The target is a DUF3168 domain-containing protein from Acinetobacter.

Target sequence: MSYLPIYKTLKQSPAVVAILGAEPRVYEDIAPVGATVPYVVWQDLGGKSLNYVDNMPADNDDVMYQLKVYDTNAERASEVRSVVRKALELYCYILNPRISGVDPPTKQYFRGFDASWIHEA

Starting minibinder: DEPLSPDEQEDFEHYERFLRHNLDYFKRKGLGRLLRVIMRMAFAQDTSPAFRRRMFELYRELAEELRRQ

In silico complex, binder last:
């Protein structure tokens, strides 16, 4: 298990659970084949900032991650991203808030963000 | 008081809620850490000068609040 409590934090949000299920469809790195849309995939980015104007060295407390919502409906993907962002917003800060595109193999839309989680060691 | 775009307003409100929720953390780490985080927020991709000014105003408010503690 990653040291980032993304799954646990999202599972505690009633708004997230209402959309993604009681064991919410939130996956680290890769979703199961055929996962029910919408679903969330997130990945640890190893503590490096994706902000190209940020010349300051990474702080040991900062752990970067990327999160994407996948769906066959683009507007619903964006709405789910907003619900997920709200569930996490007290514990992380968003640096690249509006990642969007289509995953070519599945033809699913994705909507996501990069964020820095504050983890005091 | 320059208006932010709807997207920038949402981002600013998120940043303010995050920073205020975590003030005890910033008190423990010091004003240098607060400034570092605010700089990352203010210069995130495609930020406007108005957004940057709002973030630096927020820094000054929070820094003063932490000094009073």

All structures and binding outcomes here are computed predictions, not measurements.

Imagine a mutant that differs from the starting binder only by M41I/Q45P. M41, in helix 2, rests against target Y93, and the loop residue Q45 grazes target L95 and N96. How would its affinity compare?

Prediction: Higher modelled affinity, making this mutant the incumbent, the design to beat. I41 keeps the Y93 contact, while P45 makes no lasting one. A better fit at 41 or a stiffer loop might help, but the two effects cannot be separated.

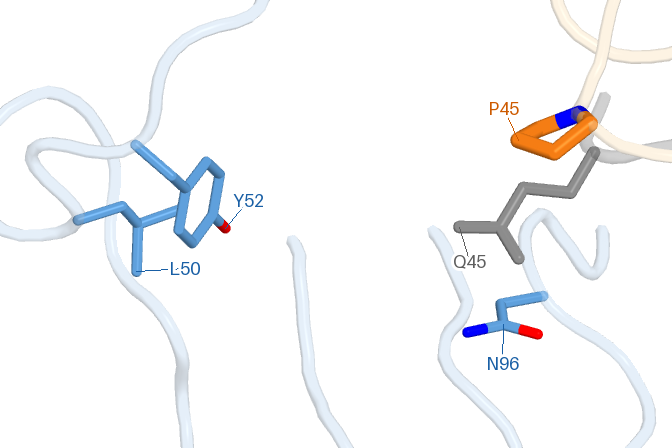
Q45P is shown with target L50, Y52 and N96, with the old side chain gray, the new one orange and target residues blue. Only one of the repeated predictions is pictured each time, with dashes for its possible hydrogen bonds; the text follows the consensus of the predictions, so the two can differ.

F43, in helix 2 of the incumbent, has no persistent contact with the target. What verdict would you give F43Y?

Prediction: Neutral; computed binding is flat, and F43 stays. Tyrosine only brushes target D54, so its added hydroxyl probably finds little to do.

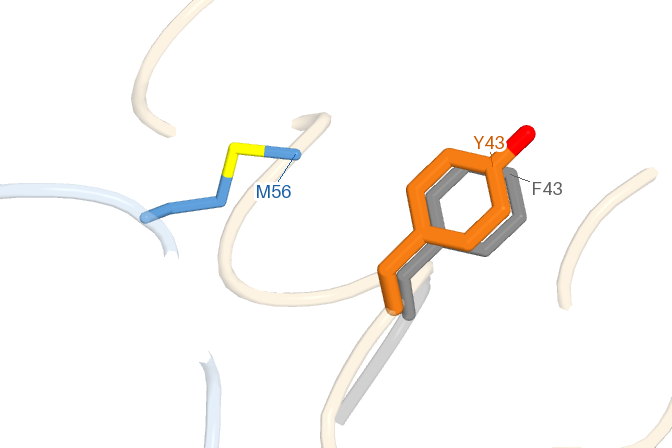
F43Y is shown with target M56.

The binder's H14, in helix 1, touches target E89 and I94 and hydrogen-bonds to the I94 backbone. Does H14S leave binding increased, decreased or unchanged?

Prediction: Increased in the model, and S14 joins the incumbent. Serine hydrogen-bonds to target E89, while binder F18 gains contact with E89 and binder R40 with target Y93. A small polar side chain may let its neighbours settle closer.

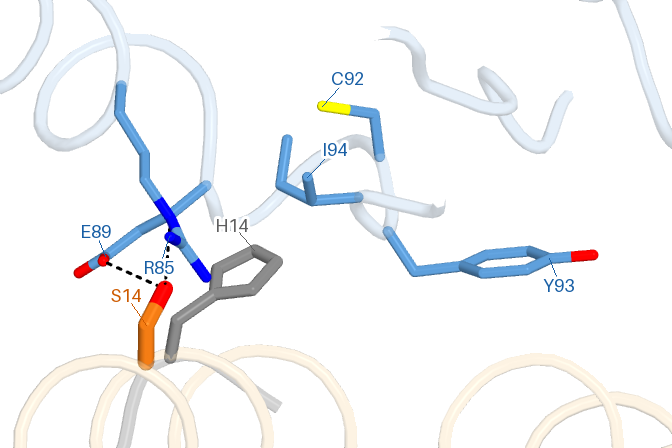
H14S is shown with target R85, E89, C92, Y93 and I94.

R17, in the binder's helix 1, forms a salt bridge with target E89 but lies near the positive target K86. Would R17E hurt binding?

Prediction: Yes, it is predicted to hurt badly, so R17 stays. Glutamate pairs with K86 and touches target L90, but now sits beside the negative E89. Complementing E89 appears to matter more than complementing K86.

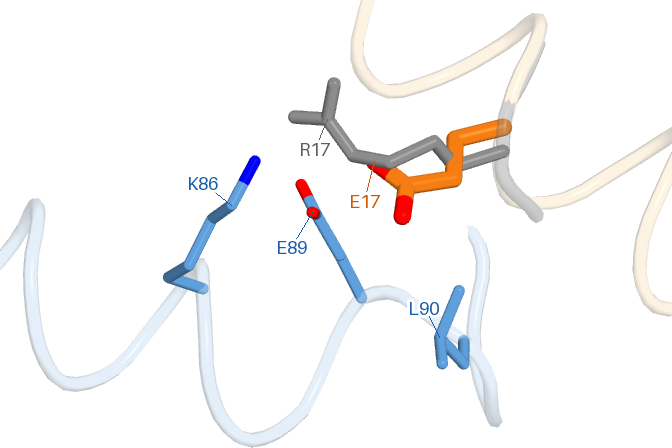
R17E is shown with target K86, E89 and L90.

In the binder's helix 1, N22 hydrogen-bonds to the backbone of target L90, and R28 pairs with target E120. Does N22Q/R28Q compromise binding?

Prediction: No, modelled binding is intact, though no better, and the incumbent stands. Q22 preserves the backbone bond, while Q28 gives up the salt bridge, suggesting that this charge pair is dispensable.

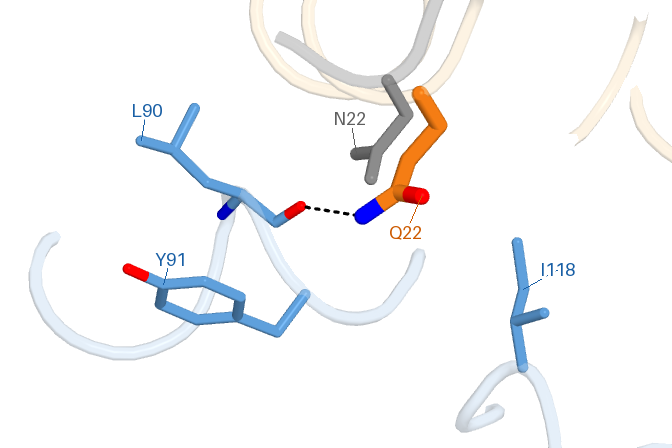
N22Q is shown with target L90, Y91 and I118.

Imagine the incumbent with only F18V added. F18 reaches from helix 1 across target E89, L90, Y91, C92, Y93 and I118. How would affinity compare?

Prediction: Much lower computed affinity, and F18 is kept. Valine reaches only E89 and L90. It is probably too short to cover the largely hydrophobic patch under the ring, and new contacts from binder R36 and A44 do not compensate.

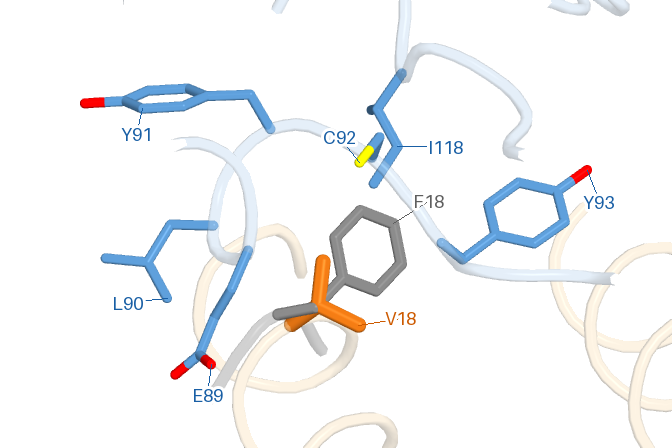
F18V is shown with target E89, L90, Y91, C92, Y93 and I118.

The binder's H21, in helix 1, leans on target L90, and R33, in helix 2, forms salt bridges with target D59 and D62. What is your verdict on H21F/R33K?

Prediction: Neutral; expected binding holds level, and neither replacement is adopted. F21 adds a contact with target Y91, and K33 keeps both bridges. Each seems to do much the same job as its predecessor.

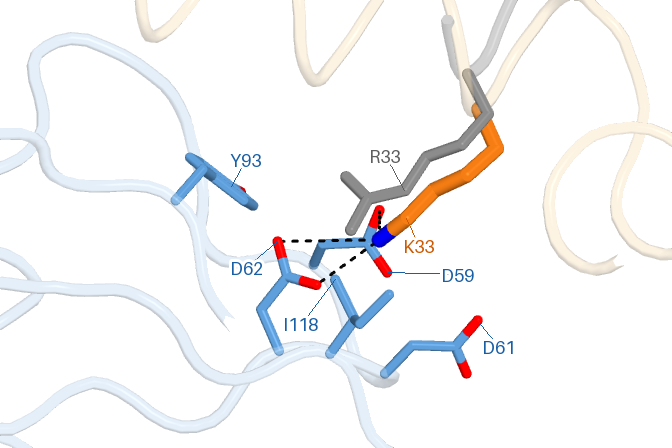
R33K is shown with target D59, D61, D62, Y93 and I118.

In the binder's helix 1, S14 hydrogen-bonds to target E89, and R28 bridges to target E120. Would you classify binding with S14R/R28E as increased, decreased or unchanged?

Prediction: Sharply decreased in the model, so the incumbent remains. R14 pairs with E89 but presses against the positive target R85, and E28 loses hold of E120. Since N22Q/R28Q tolerates losing that bridge, crowding and repulsion at 14 are plausible causes, although an acid at 28 could also cost something.

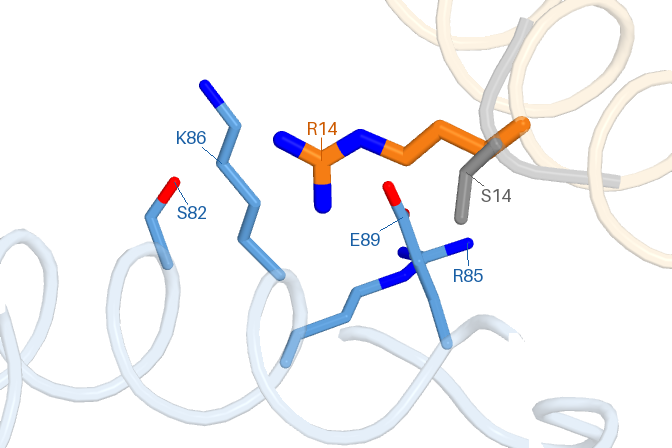
S14R is shown with target S82, R85, K86 and E89.

K29, in the binder's helix 1, forms a salt bridge with target D61. Would K29E hurt how the binder sticks?

Prediction: No, likely no real effect, and K29 stays. The bridge disappears, as do binder Y25's contacts with target D61 and E120. This acidic part of the site appears forgiving.

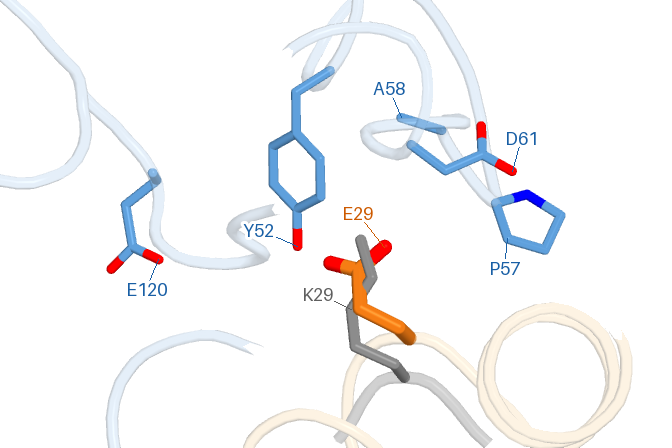
K29E is shown with target Y52, P57, A58, D61 and E120.

The binder's L19, in helix 1, has no regular target partner, and the loop residue A44 just grazes target L95. Tell me if L19F/A44R compromises binding.

Prediction: It doesn't; it strengthens modelled binding, and this mutant becomes the incumbent. R44 lies against target P97, despite the like charge of target R98 nearby, while F19 stays off the target. The new contact or better internal packing could be responsible, but neither replacement is tested alone.

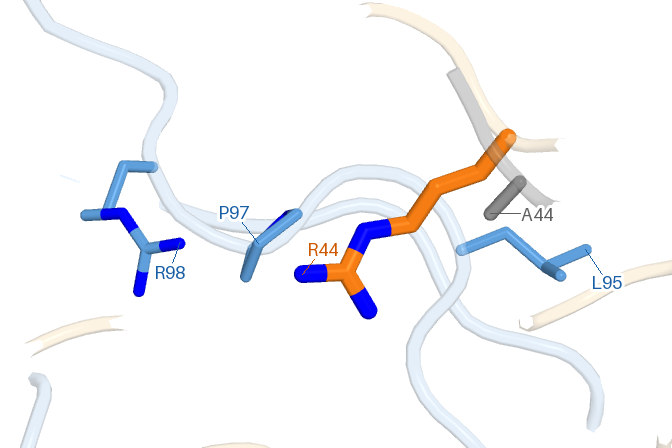
A44R is shown with target L95, P97 and R98.

Imagine a mutant differing from the incumbent only by Y15K. Y15, in helix 1, lies against target I94 and hydrogen-bonds to its backbone. How would affinity compare?

Prediction: Lower predicted affinity, so Y15 is retained. Lysine still touches I94 but loses the hydrogen bond, and binder D7 and D11 lose their bridges to target R98. A positive charge may be unwelcome near target R85 and R98.

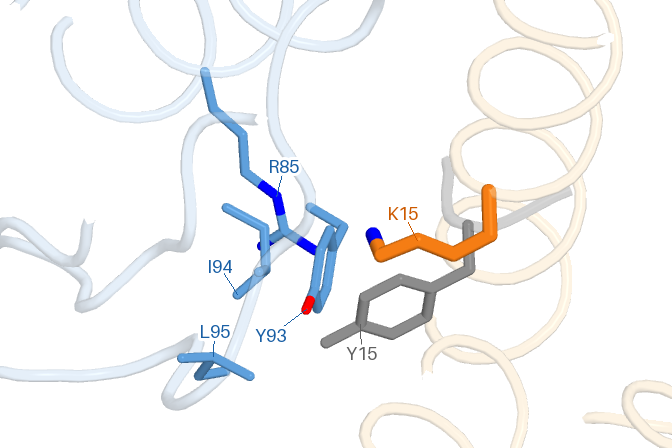
Y15K is shown with target R85, Y93, I94 and L95.

I41, in the binder's helix 2, sits against target Y93. What verdict would you give I41T?

Prediction: Neutral; computed binding hardly moves, and I41 stays. Threonine maintains the contact, so a smaller branched side chain seems sufficient.

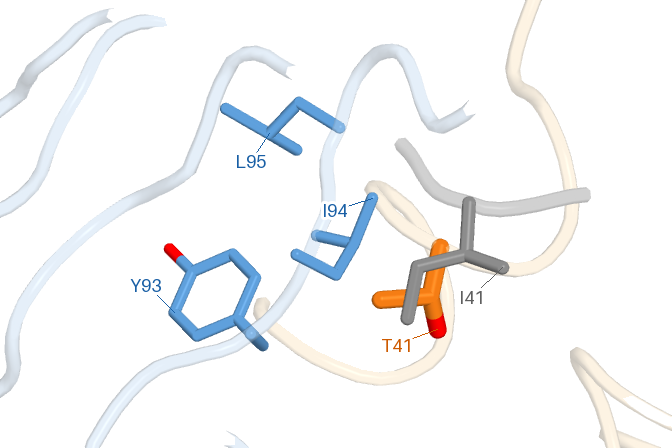
I41T is shown with target Y93, I94 and L95.

In the binder's helix 1, S14 hydrogen-bonds to target E89, and H21 touches target L90. Classify the effect of S14F/H21R on binding as increased, decreased or unchanged.

Prediction: Greatly decreased in the model, and the mutant is dropped. F14 trades the hydrogen bond for contacts with target R85, E89, C92, Y93 and I94, while R21 keeps L90 and pairs with E89. Added contacts evidently need not help. Bulk at 14 would fit the earlier results, but H21R may share the blame.

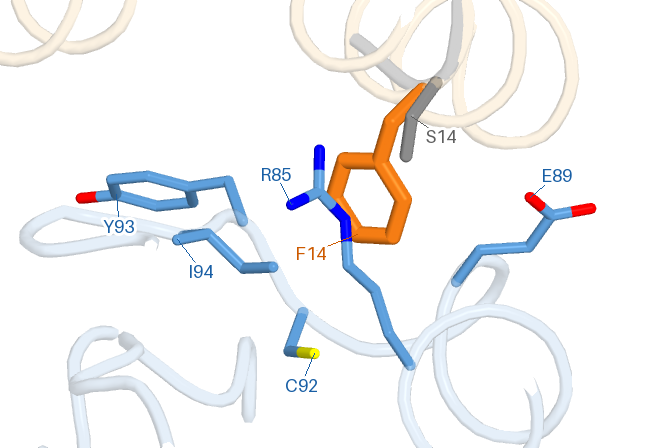
S14F is shown with target R85, E89, C92, Y93 and I94.

In the binder's helix 1, E10 skims target S82, while F18 covers target L90, Y91, C92, Y93 and I118. Would E10I/F18M hurt binding?

Prediction: Yes, it is expected to hurt, and the incumbent holds. I10 finds no stable partner, and M18 loses Y91 and C92. As with valine, incomplete coverage of the patch is a likely reason, though E10I may contribute.

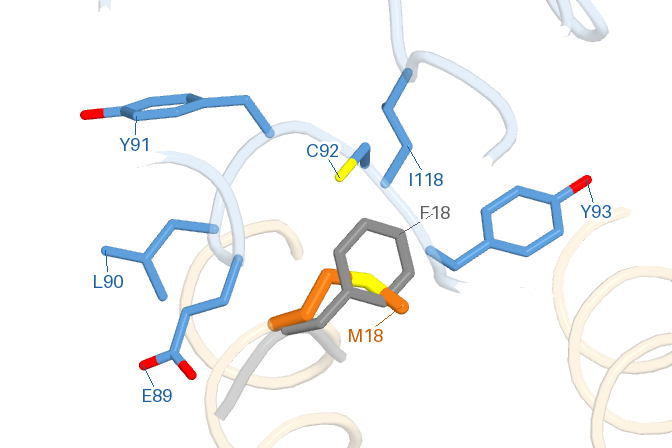
F18M is shown with target E89, L90, Y91, C92, Y93 and I118.

The binder's Y15 contacts target I94 and bonds to its backbone. R40, in helix 2, pairs with target D62, hydrogen-bonds to Y93 and lies along Y93 and L95. Does Y15L/R40D compromise binding?

Prediction: Yes, modelled binding is severely compromised, so both residues stay. L15 only brushes Y93, and D40 retains just a hydrogen bond to Y93. A short acid near D62 is a plausible culprit, but the loss at 15 cannot be separated from it.

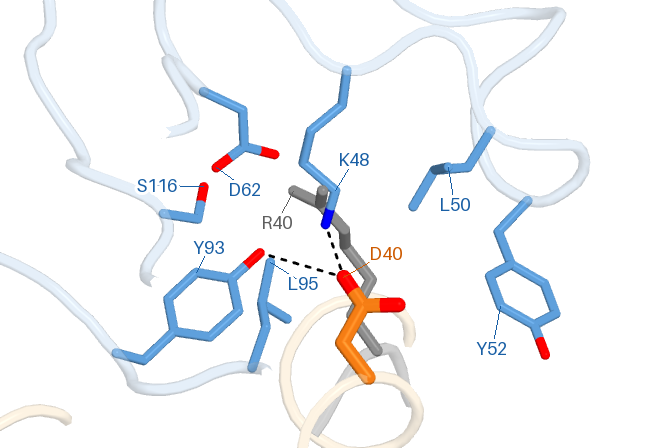
R40D is shown with target K48, L50, Y52, D62, Y93, L95 and S116.

Imagine changing the incumbent only by Y25V. Y25, in helix 1, hydrogen-bonds to target D61 and rests against D61, I118 and E120. How would affinity compare?

Prediction: Lower computed affinity, and Y25 is kept. Valine touches I118 and E120 but not D61. Because K29E loses the same D61 contacts harmlessly, the ring's bulk or valine's poorer fit to a helix may matter more than the hydrogen bond.

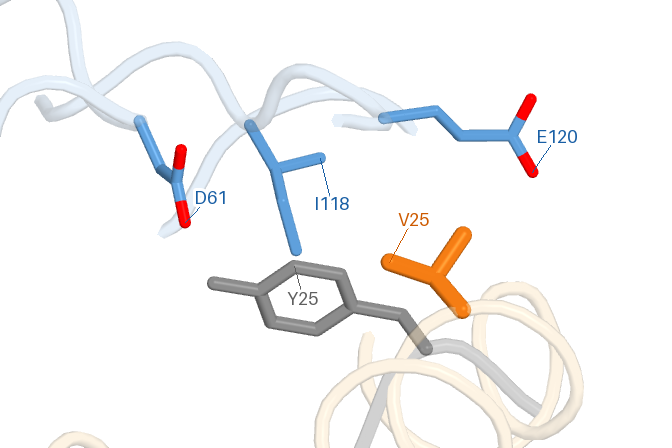
Y25V is shown with target D61, I118 and E120.

The binder's Y15 touches target I94 and bonds to its backbone, while M39, in helix 2, meets target V53. What is your verdict on Y15Q/M39E?

Prediction: Neutral; predicted binding is about level, and the incumbent stands. Q15 only skims target R85, Y93 and I94, and E39 shifts to target M56. Binder D7 and D11 lose target R98, as with Y15K, but new hydrogen bonds from binder S14 to target R85 and binder R44 to the I94 backbone may compensate. Lysine's charge may thus explain Y15K better than the lost contacts do.

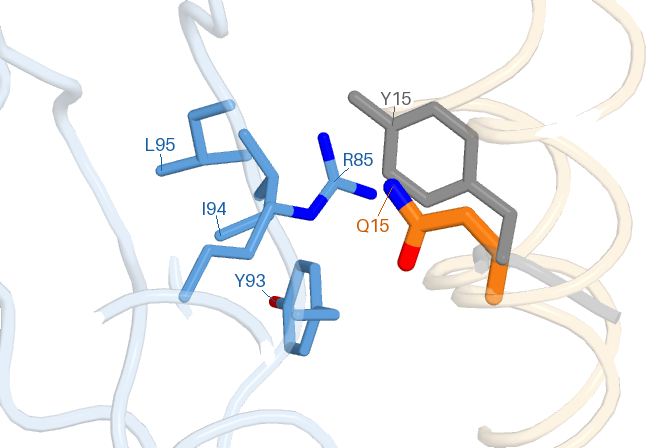
Y15Q is shown with target R85, Y93, I94 and L95.

The best design overall carries H14S/L19F/M41I/A44R/Q45P. It is predicted to bind far better than the starting binder, with a confidently modelled interface.

Final sequence: DEPLSPDEQEDFESYERFFRHNLDYFKRKGLGRLLRVIMRIAFRPDTSPAFRRRMFELYRELAEELRRQ

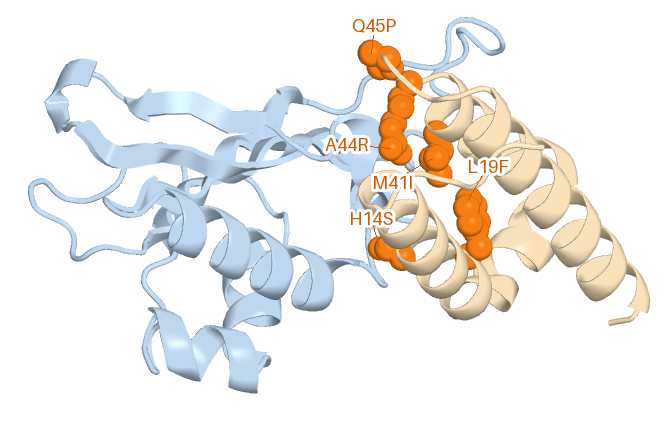
The final complex is shown with the target pale blue, the binder pale orange and the side chains that differ from the start as orange spheres.

What does this target want from a binder?

The predictions favor a helix 1 that covers the target's E89 to I94 stretch and I118. That means phenylalanine at binder position 18, small polar serine at 14, a positive residue at 17 to meet target E89, and tyrosine at 25. Tyrosine also suits 15, though glutamine is tolerated alongside M39E. In helix 2 they favor keeping R40 against target D62, Y93 and L95, on evidence from a paired mutant. M41I/Q45P and L19F/A44R are favored as pairs, while positions 28, 29, 41 and 43 allow some variation.

The predictions argue against shrinking 18 or 25, an acid at 17 and lysine at 15. With less certainty, since these come with other replacements, they also disfavor bulk at 14 and an acid at 40.